# Designing a minibinder against a (4Fe-4S)-binding protein

Our target is a (4Fe-4S)-binding protein from Bacillota.

Target sequence: MERNDYLKMLVEEMHSTTMATIGADGHPQTRVIDMMLWDKKGVYFLTAKGKAFYAQLMEQGYVAISATKDKKAVSLRGRIQNIHSEKLDEIFGKNPYMQKIYPGDTRAALEVFRVYEAEGEYFDITRIPAVIDQHQCLHCGRCAETCPRGTIRKRGQ

Starting binder: GSKLSPAEAKEILKMLDFLEEFFANNPKMRRQIRHLKRQVRNGDIDMTFDELIIAIFRKFGDWEDDHGFRLPP

Predicted complex (target, then binder):
Amino acid sequence: MERNDYLKMLVEEMHSTTMATIGADGHPQTRVIDMMLWDKKGVYFLTAKGKAFYAQLMEQGYVAISATKDKKAVSLRGRIQNIHSEKLDEIFGKNPYMQKIYPGDTRAALEVFRVYEAEGEYFDITRIPAVIDQHQCLHCGRCAETCPRGTIRKRGQ
Amino acid sequence: GSKLSPAEAKEILKMLDFLEEFFANNPKMRRQIRHLKRQVRNGDIDMTFDELIIAIFRKFGDWEDDHGFRLPP
């Protein structure tokens, strides 16, 4: 699968994601963020001015994203760009549930963010017939350099 | 007086109706939303439309429900 196929999957198949930023205490924070749109430049989400999340985005300029659905997983991380109200009408047209939350001109509170220069991994557990031999693996995930699952994920980039 | 036009007030009240439903399991938050709705209806808002929406999300946008979910976008 190519990069745009993963972006399309994140938006159109998974949609609901967990997005991570750094909190004021220096520790990671997560929340559910819907991926609203994708194109050749990246993936797009939005949030309201006034939220602490908005301030974190403006200060940090970077996010990490994880999503799972139907035994598939995508991890994506990249820089963000505030594109203000660009693509907002397209996002609302493709995601009409947003009109219930932000009726009429109240969408003026939202700004759109592009995730770009992103890197990530794709994982499909249904394509891994043999996992770790438990009696030989001291710590699953800590032996990533020798784990067949890690090798398979690298080819999905 | 209010800086909100009648059309702006109607839109804000519709948004606040949604927020009240979102916080169905949070009586304290619902009471605060109902109080704000009364202020909007009575024309007791001294903010512009844009200022009020931002203030709403500053107050309610980071509030978590009893299960740790925050108000989406």

All the structures and binding effects we discuss come from computational prediction, not from laboratory measurement.

## 1. F57M

Taken alone, F57M is predicted to bind more tightly than the starting design. In the binder's third helix, methionine meets the same target residues as phenylalanine: Ala48, Lys51 and Tyr102. Perhaps a flexible chain fits there more comfortably than a rigid ring. This variant becomes the current lead.

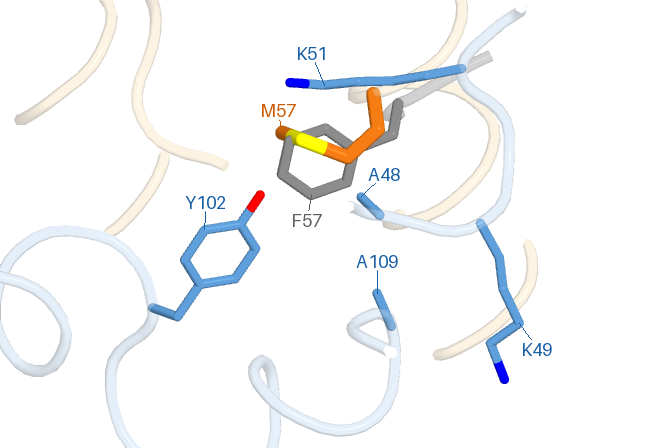
F57M near target Ala48, Lys51 and Tyr102, with the old side chain gray, the new one orange and target residues blue. Dashes in these pictures mark polar contacts in a single prediction; the discussion ignores those that don't recur across predictions.

## 2. I53L and P73Q

This variant is expected to bind more avidly than the current lead. Leucine keeps the third helix against target Thr106 and Ala109 and adds Ala108. At the binder's tip, glutamine retains proline's contacts with target Leu46 and Met98, reaches Ile33 and Met36, and adds hydrogen bonds to the backbone of Asp34 and Leu46. Either mutation could be responsible, and we carry both forward.

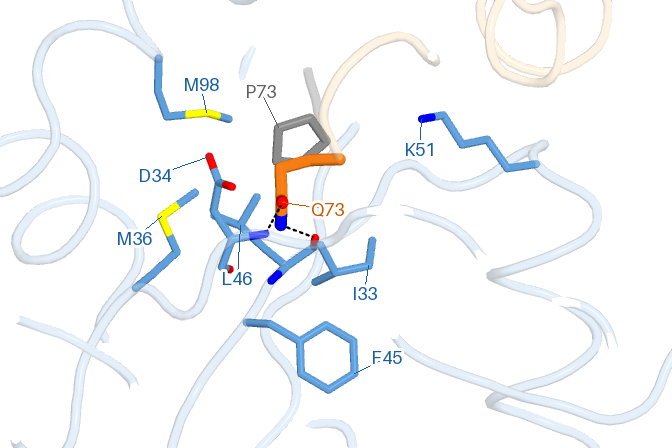
P73Q among target Ile33, Asp34, Met36, Leu46 and Met98.

## 3. I54N and G61A

With these third-helix mutations, predicted affinity falls sharply. Isoleucine rests against target Lys49, whereas asparagine only grazes it and Gly50. Alanine makes fuller contact with target Lys51 than glycine does, but binder Met57 loses that lysine. Lost nonpolar packing or crowding could be to blame, so we keep the lead.

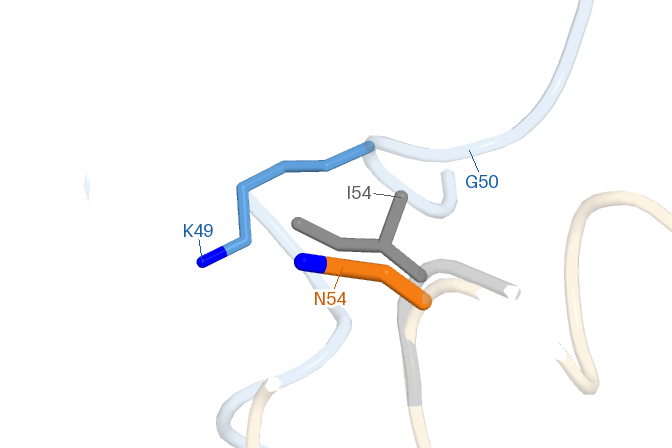
I54N beside target Lys49 and Gly50.

## 4. P72F

For P72F, the prediction is no real departure from the current lead. Proline, in the binder's tail, only brushes the target; phenylalanine lies against target Ile101 and Tyr102, with a backbone hydrogen bond to the latter. Binder Leu53 and Met57 give up some packing, which may cancel the gain. We keep proline.

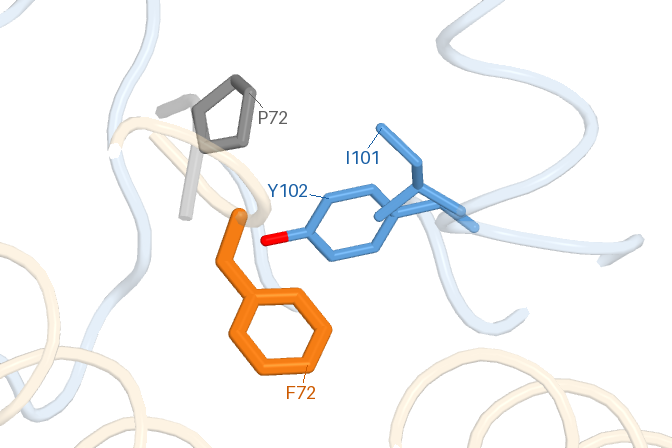
P72F near target Ile101 and Tyr102, with the old binder laid onto the new pose.

## 5. R58S and G61W

With both mutations, the variant is expected to bind far less tightly than the current lead. Binder Arg58 normally touches target Gly50, and Gly61 sits near Lys51, but the variant cannot be placed reliably. Tryptophan may be too bulky here, though losing arginine could also matter. Neither is kept.

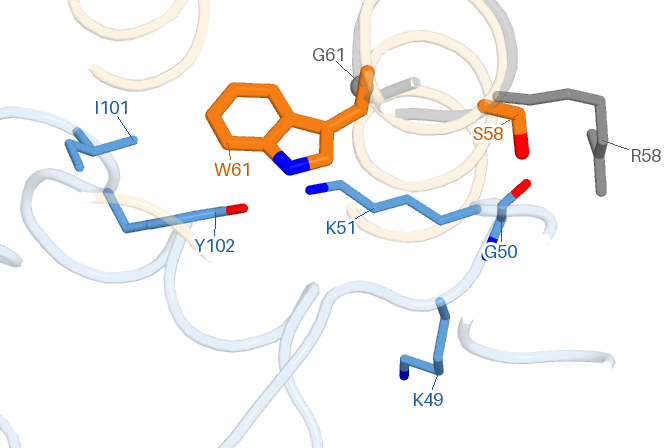
R58S and G61W near target Lys49, Gly50 and Lys51, with the variant laid onto the earlier pose.

## 6. M15Y

The M15Y variant is predicted to bind much less avidly. From the binder's first helix, methionine spans target Tyr102, Pro103 and Thr106. Tyrosine reaches Ile101 and Tyr102 but loses the other two, suggesting that a broad ring cannot follow this surface. Methionine stays.

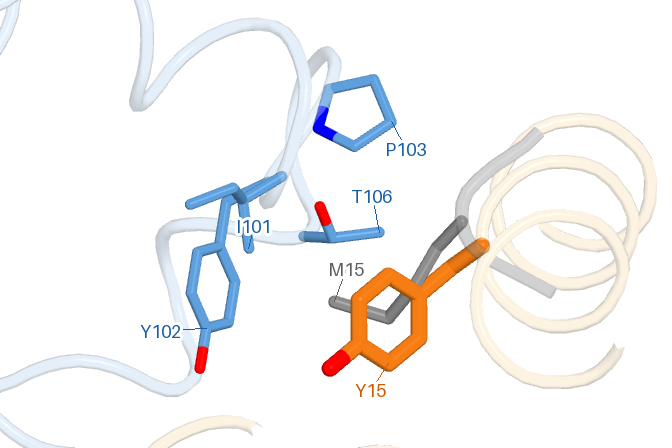
M15Y beside target Ile101, Tyr102, Pro103 and Thr106.

## 7. M15L and F49I

Put these on the binder, and modelled affinity drops steeply. Leucine keeps only target Tyr102, while isoleucine, in the third helix, loses phenylalanine's hold on target Asp105 and Thr106. Both side chains have less reach, which may uncover their shared patch at Thr106. New salt bridges to target Lys51 do not compensate, and the lead stands.

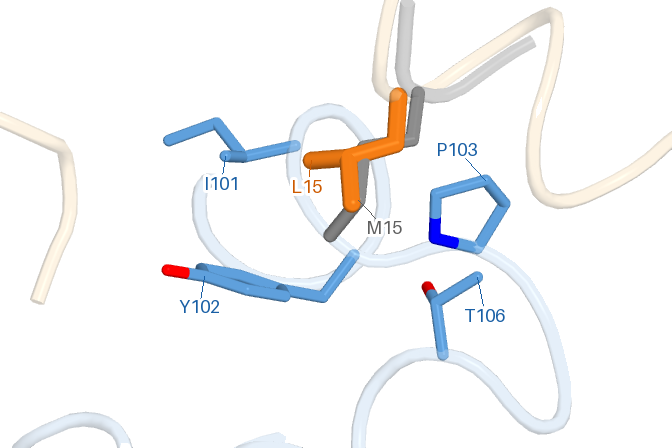
M15L near target Tyr102, Pro103 and Thr106.

## 8. P72S

Here we predict a decline from the current lead. Serine, like proline, only skims the target, but neighboring binder Gln73 loses target Met36 and Met98. A small, polar residue may leave the tail less well seated than proline or phenylalanine does. We set it aside.

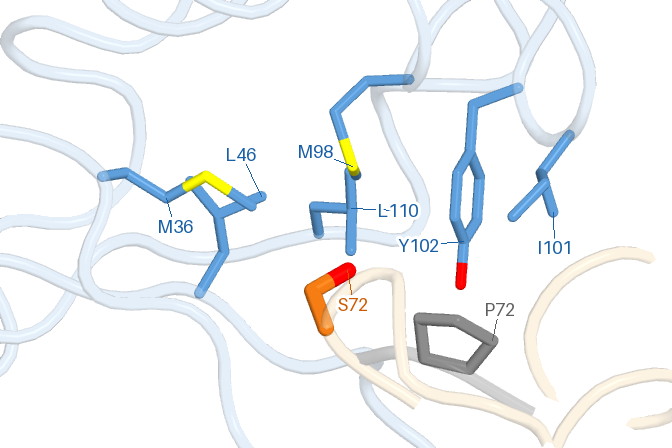
P72S near target Met36, Met98, Ile101 and Tyr102.

## 9. E11H, M15D, R70S and L71V

As a group, these mutations are predicted to weaken binding greatly. No dependable arrangement emerges, so we cannot trace new contacts. The originals include Glu11, which hydrogen-bonds to the backbone of target Asp105, and two loosely engaged tail residues. Replacing Met15's nonpolar packing with a charge is a plausible culprit, but it is not isolated. We keep none of them.

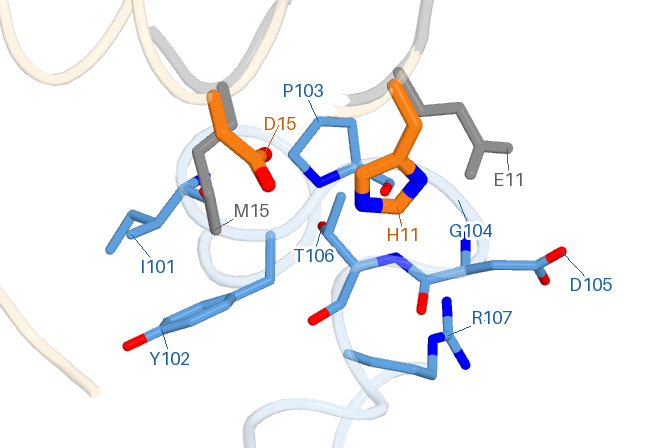
E11H and M15D near target Tyr102, Pro103, Asp105 and Thr106, with the variant laid onto the earlier pose.

## 10. M15F and R70Y

This variant is expected to bind far less avidly than the current lead. Phenylalanine loses target Pro103 and Thr106, just as tyrosine does at that position. In the tail, R70Y removes a positive charge near target Arg31 but makes only glancing contacts. The pattern again suggests that rings fit binder position 15 poorly, and we move on without either mutation.

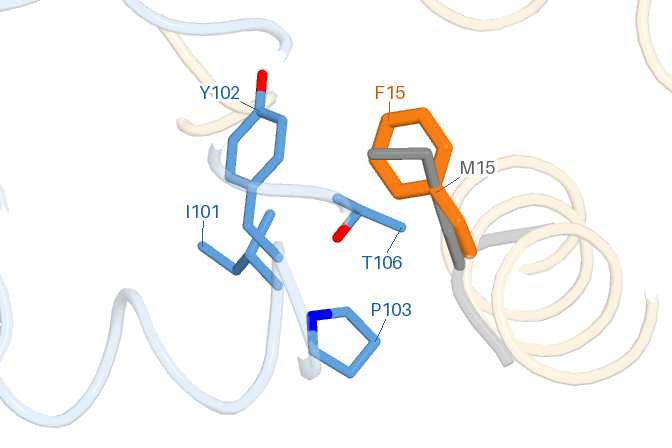
M15F beside target Tyr102, Pro103 and Thr106.

## 11. I54H and D62N

With this pair in the third helix, computed affinity falls a long way. Histidine loosens isoleucine's contact with target Lys49. Asparagine preserves aspartate's hydrogen bond to the backbone of target Ala52 and adds one to Gly50, yet binder Met57 loses Lys51 and Tyr102. The packing losses may outweigh the extra bond, and the lead is unchanged.

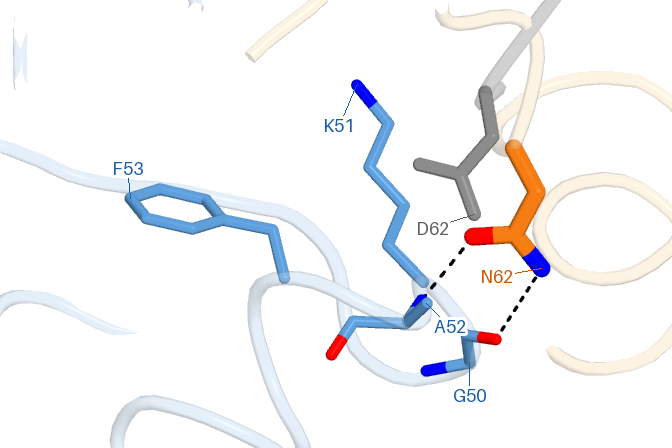
D62N near target Gly50, Lys51 and Ala52.

## 12. D62N

For D62N by itself, the prediction is a decline, though a milder one. Asparagine keeps the contacts with target Lys51 and Ala52, so these do not explain it; the negative charge may matter beside that lysine. The comparison also suggests that I54H adds a penalty in the previous variant. We retain aspartate.

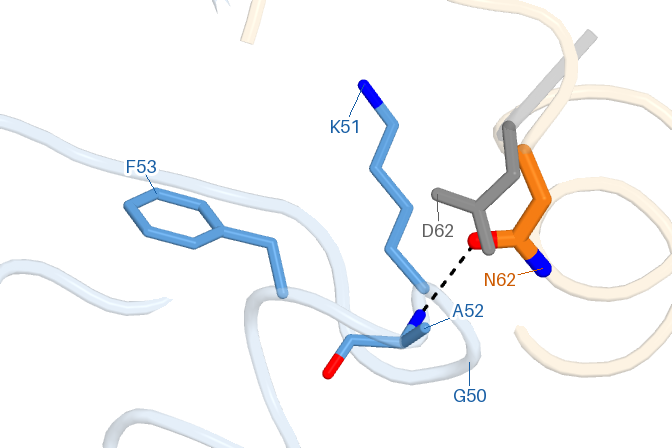
D62N alone, beside target Gly50, Lys51 and Ala52.

## 13. M15L, R58A, L71F and Q73S

With these taken together, the variant is predicted to bind less tightly than the current lead. Leucine now holds only target Thr106, alanine preserves the Gly50 contact, and phenylalanine gains Ile101. Serine retains only Leu46 from glutamine's broad network. Shorter reach at binder positions 15 and 73 could explain the loss, and nothing carries forward.

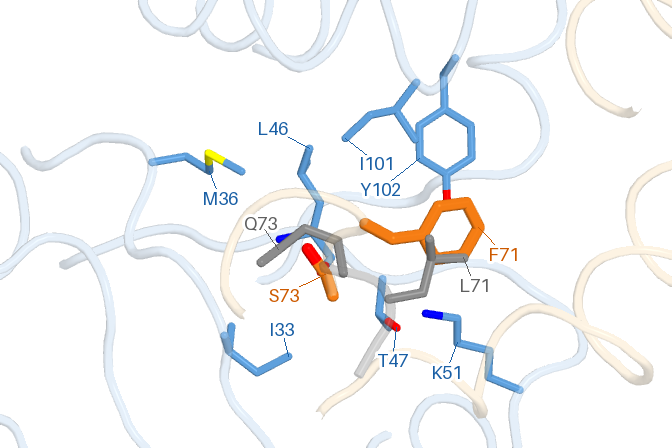
Q73S and L71F near target Ile33, Met36, Leu46 and Ile101.

## 14. E8Q, E11D, K14Q and P72L

This variant is predicted to bind more avidly than the current lead. In the first helix, position 8 still makes no lasting contact, and Gln14 takes over lysine's contact with target Pro103. Asp11 keeps the backbone hydrogen bond to target Asp105 without glutamate's close approach of like charges, which may ease repulsion.

In the tail, Leu72 gains a backbone hydrogen bond to target Tyr102, and nearby, binder Asp65 forms a salt bridge with target Lys51. Both also appear with P72F, where predicted binding is unchanged, so they may not suffice. We cannot apportion credit, and all four mutations enter the lead.

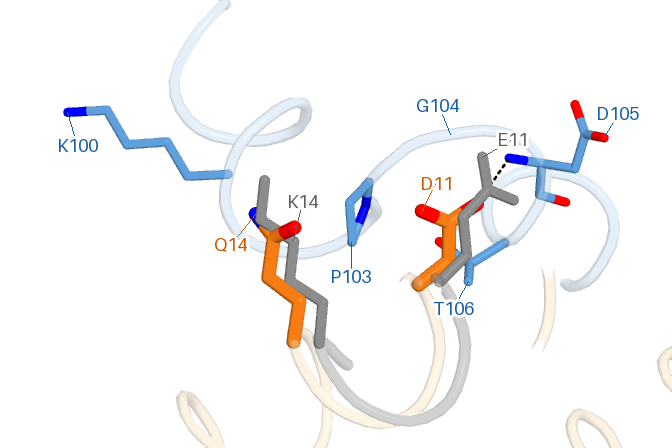
E11D and K14Q near target Pro103, Gly104 and Asp105.

## 15. F49I and L53V

With these mutations, predicted affinity decreases. Isoleucine still meets target Asp105 and Thr106, and valine still meets Thr106 and Ala109. The first helix gains some contacts but loses Asp11's hydrogen bond. The contacts offer no clear explanation, though smaller side chains may fill the space less snugly. We keep the lead.

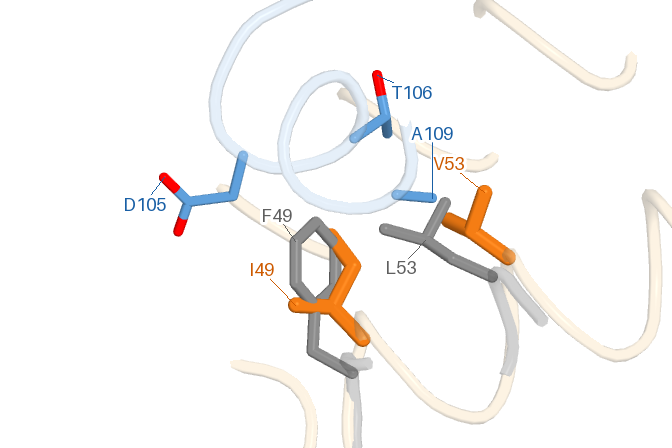
L53V and F49I against target Asp105, Thr106 and Ala109.

## 16. F49N

For F49N, we predict a decline from the current lead. Asparagine hydrogen-bonds to target Asp105 but gives up phenylalanine's packing there and at Thr106. Farther along the helix, binder Asp62 loses target Lys51 and Ala52. A polar bond seems a poor substitute for the ring's surface, so phenylalanine stays.

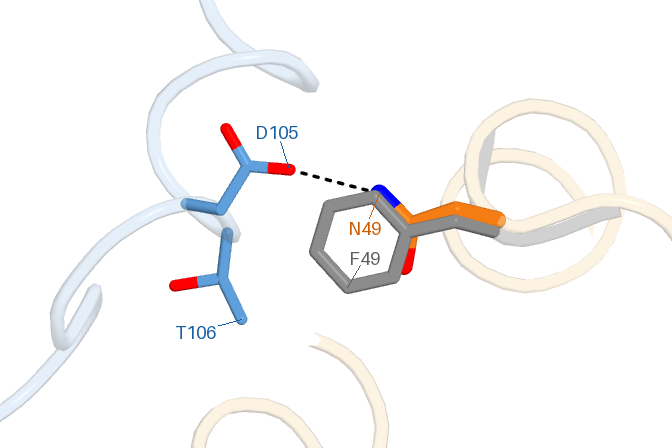
F49N beside target Asp105 and Thr106.

## What the predictions favor

The best design is variant 14, combining E8Q, E11D, K14Q, I53L, F57M, P72L and P73Q. It is predicted to bind far better than the start, with a confidently modelled interface.

Final binder: GSKLSPAQAKDILQMLDFLEEFFANNPKMRRQIRHLKRQVRNGDIDMTFDELLIAIMRKFGDWEDDHGFRLLQ

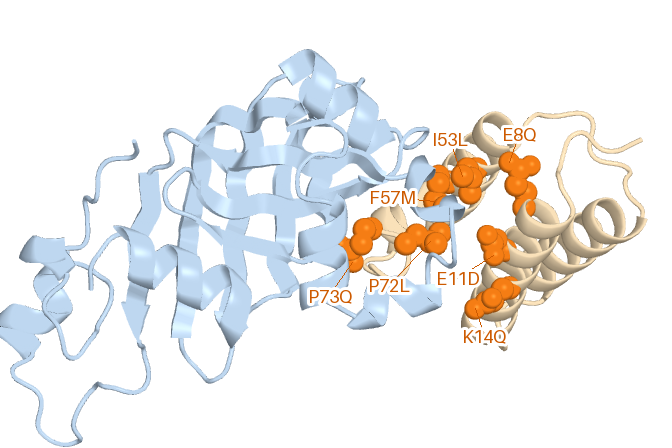
The final complex, with the target pale blue, the binder pale orange and side chains that differ from the start as orange spheres.

So what does this target want? The predictions favor nonpolar coverage from target Ile101 to Ala109, supplied by binder Met15, Phe18, Phe49, Leu53 and Met57. Flexible methionine suits positions 15 and 57, while position 49 appears to need a large hydrophobic side chain.

Around target Lys49 and Lys51, they favor nonpolar Ile54 and acidic Asp62, with Asp65 supplying a salt bridge. In the tail, long, polar Gln73 reaches target Asp34, Met36, Leu46 and Met98, and position 72 accommodates proline, leucine or phenylalanine. Asp11 and Gln14 suit the edge near target Asp105 and Pro103, though they are tested only within a group.

The models argue against tyrosine at binder position 15, asparagine at 49 or 62, and serine at 72. More tentatively, because the evidence comes from combinations, they discourage other replacements of Met15, polar residues at 54, added bulk at 61 and a shorter side chain at 73.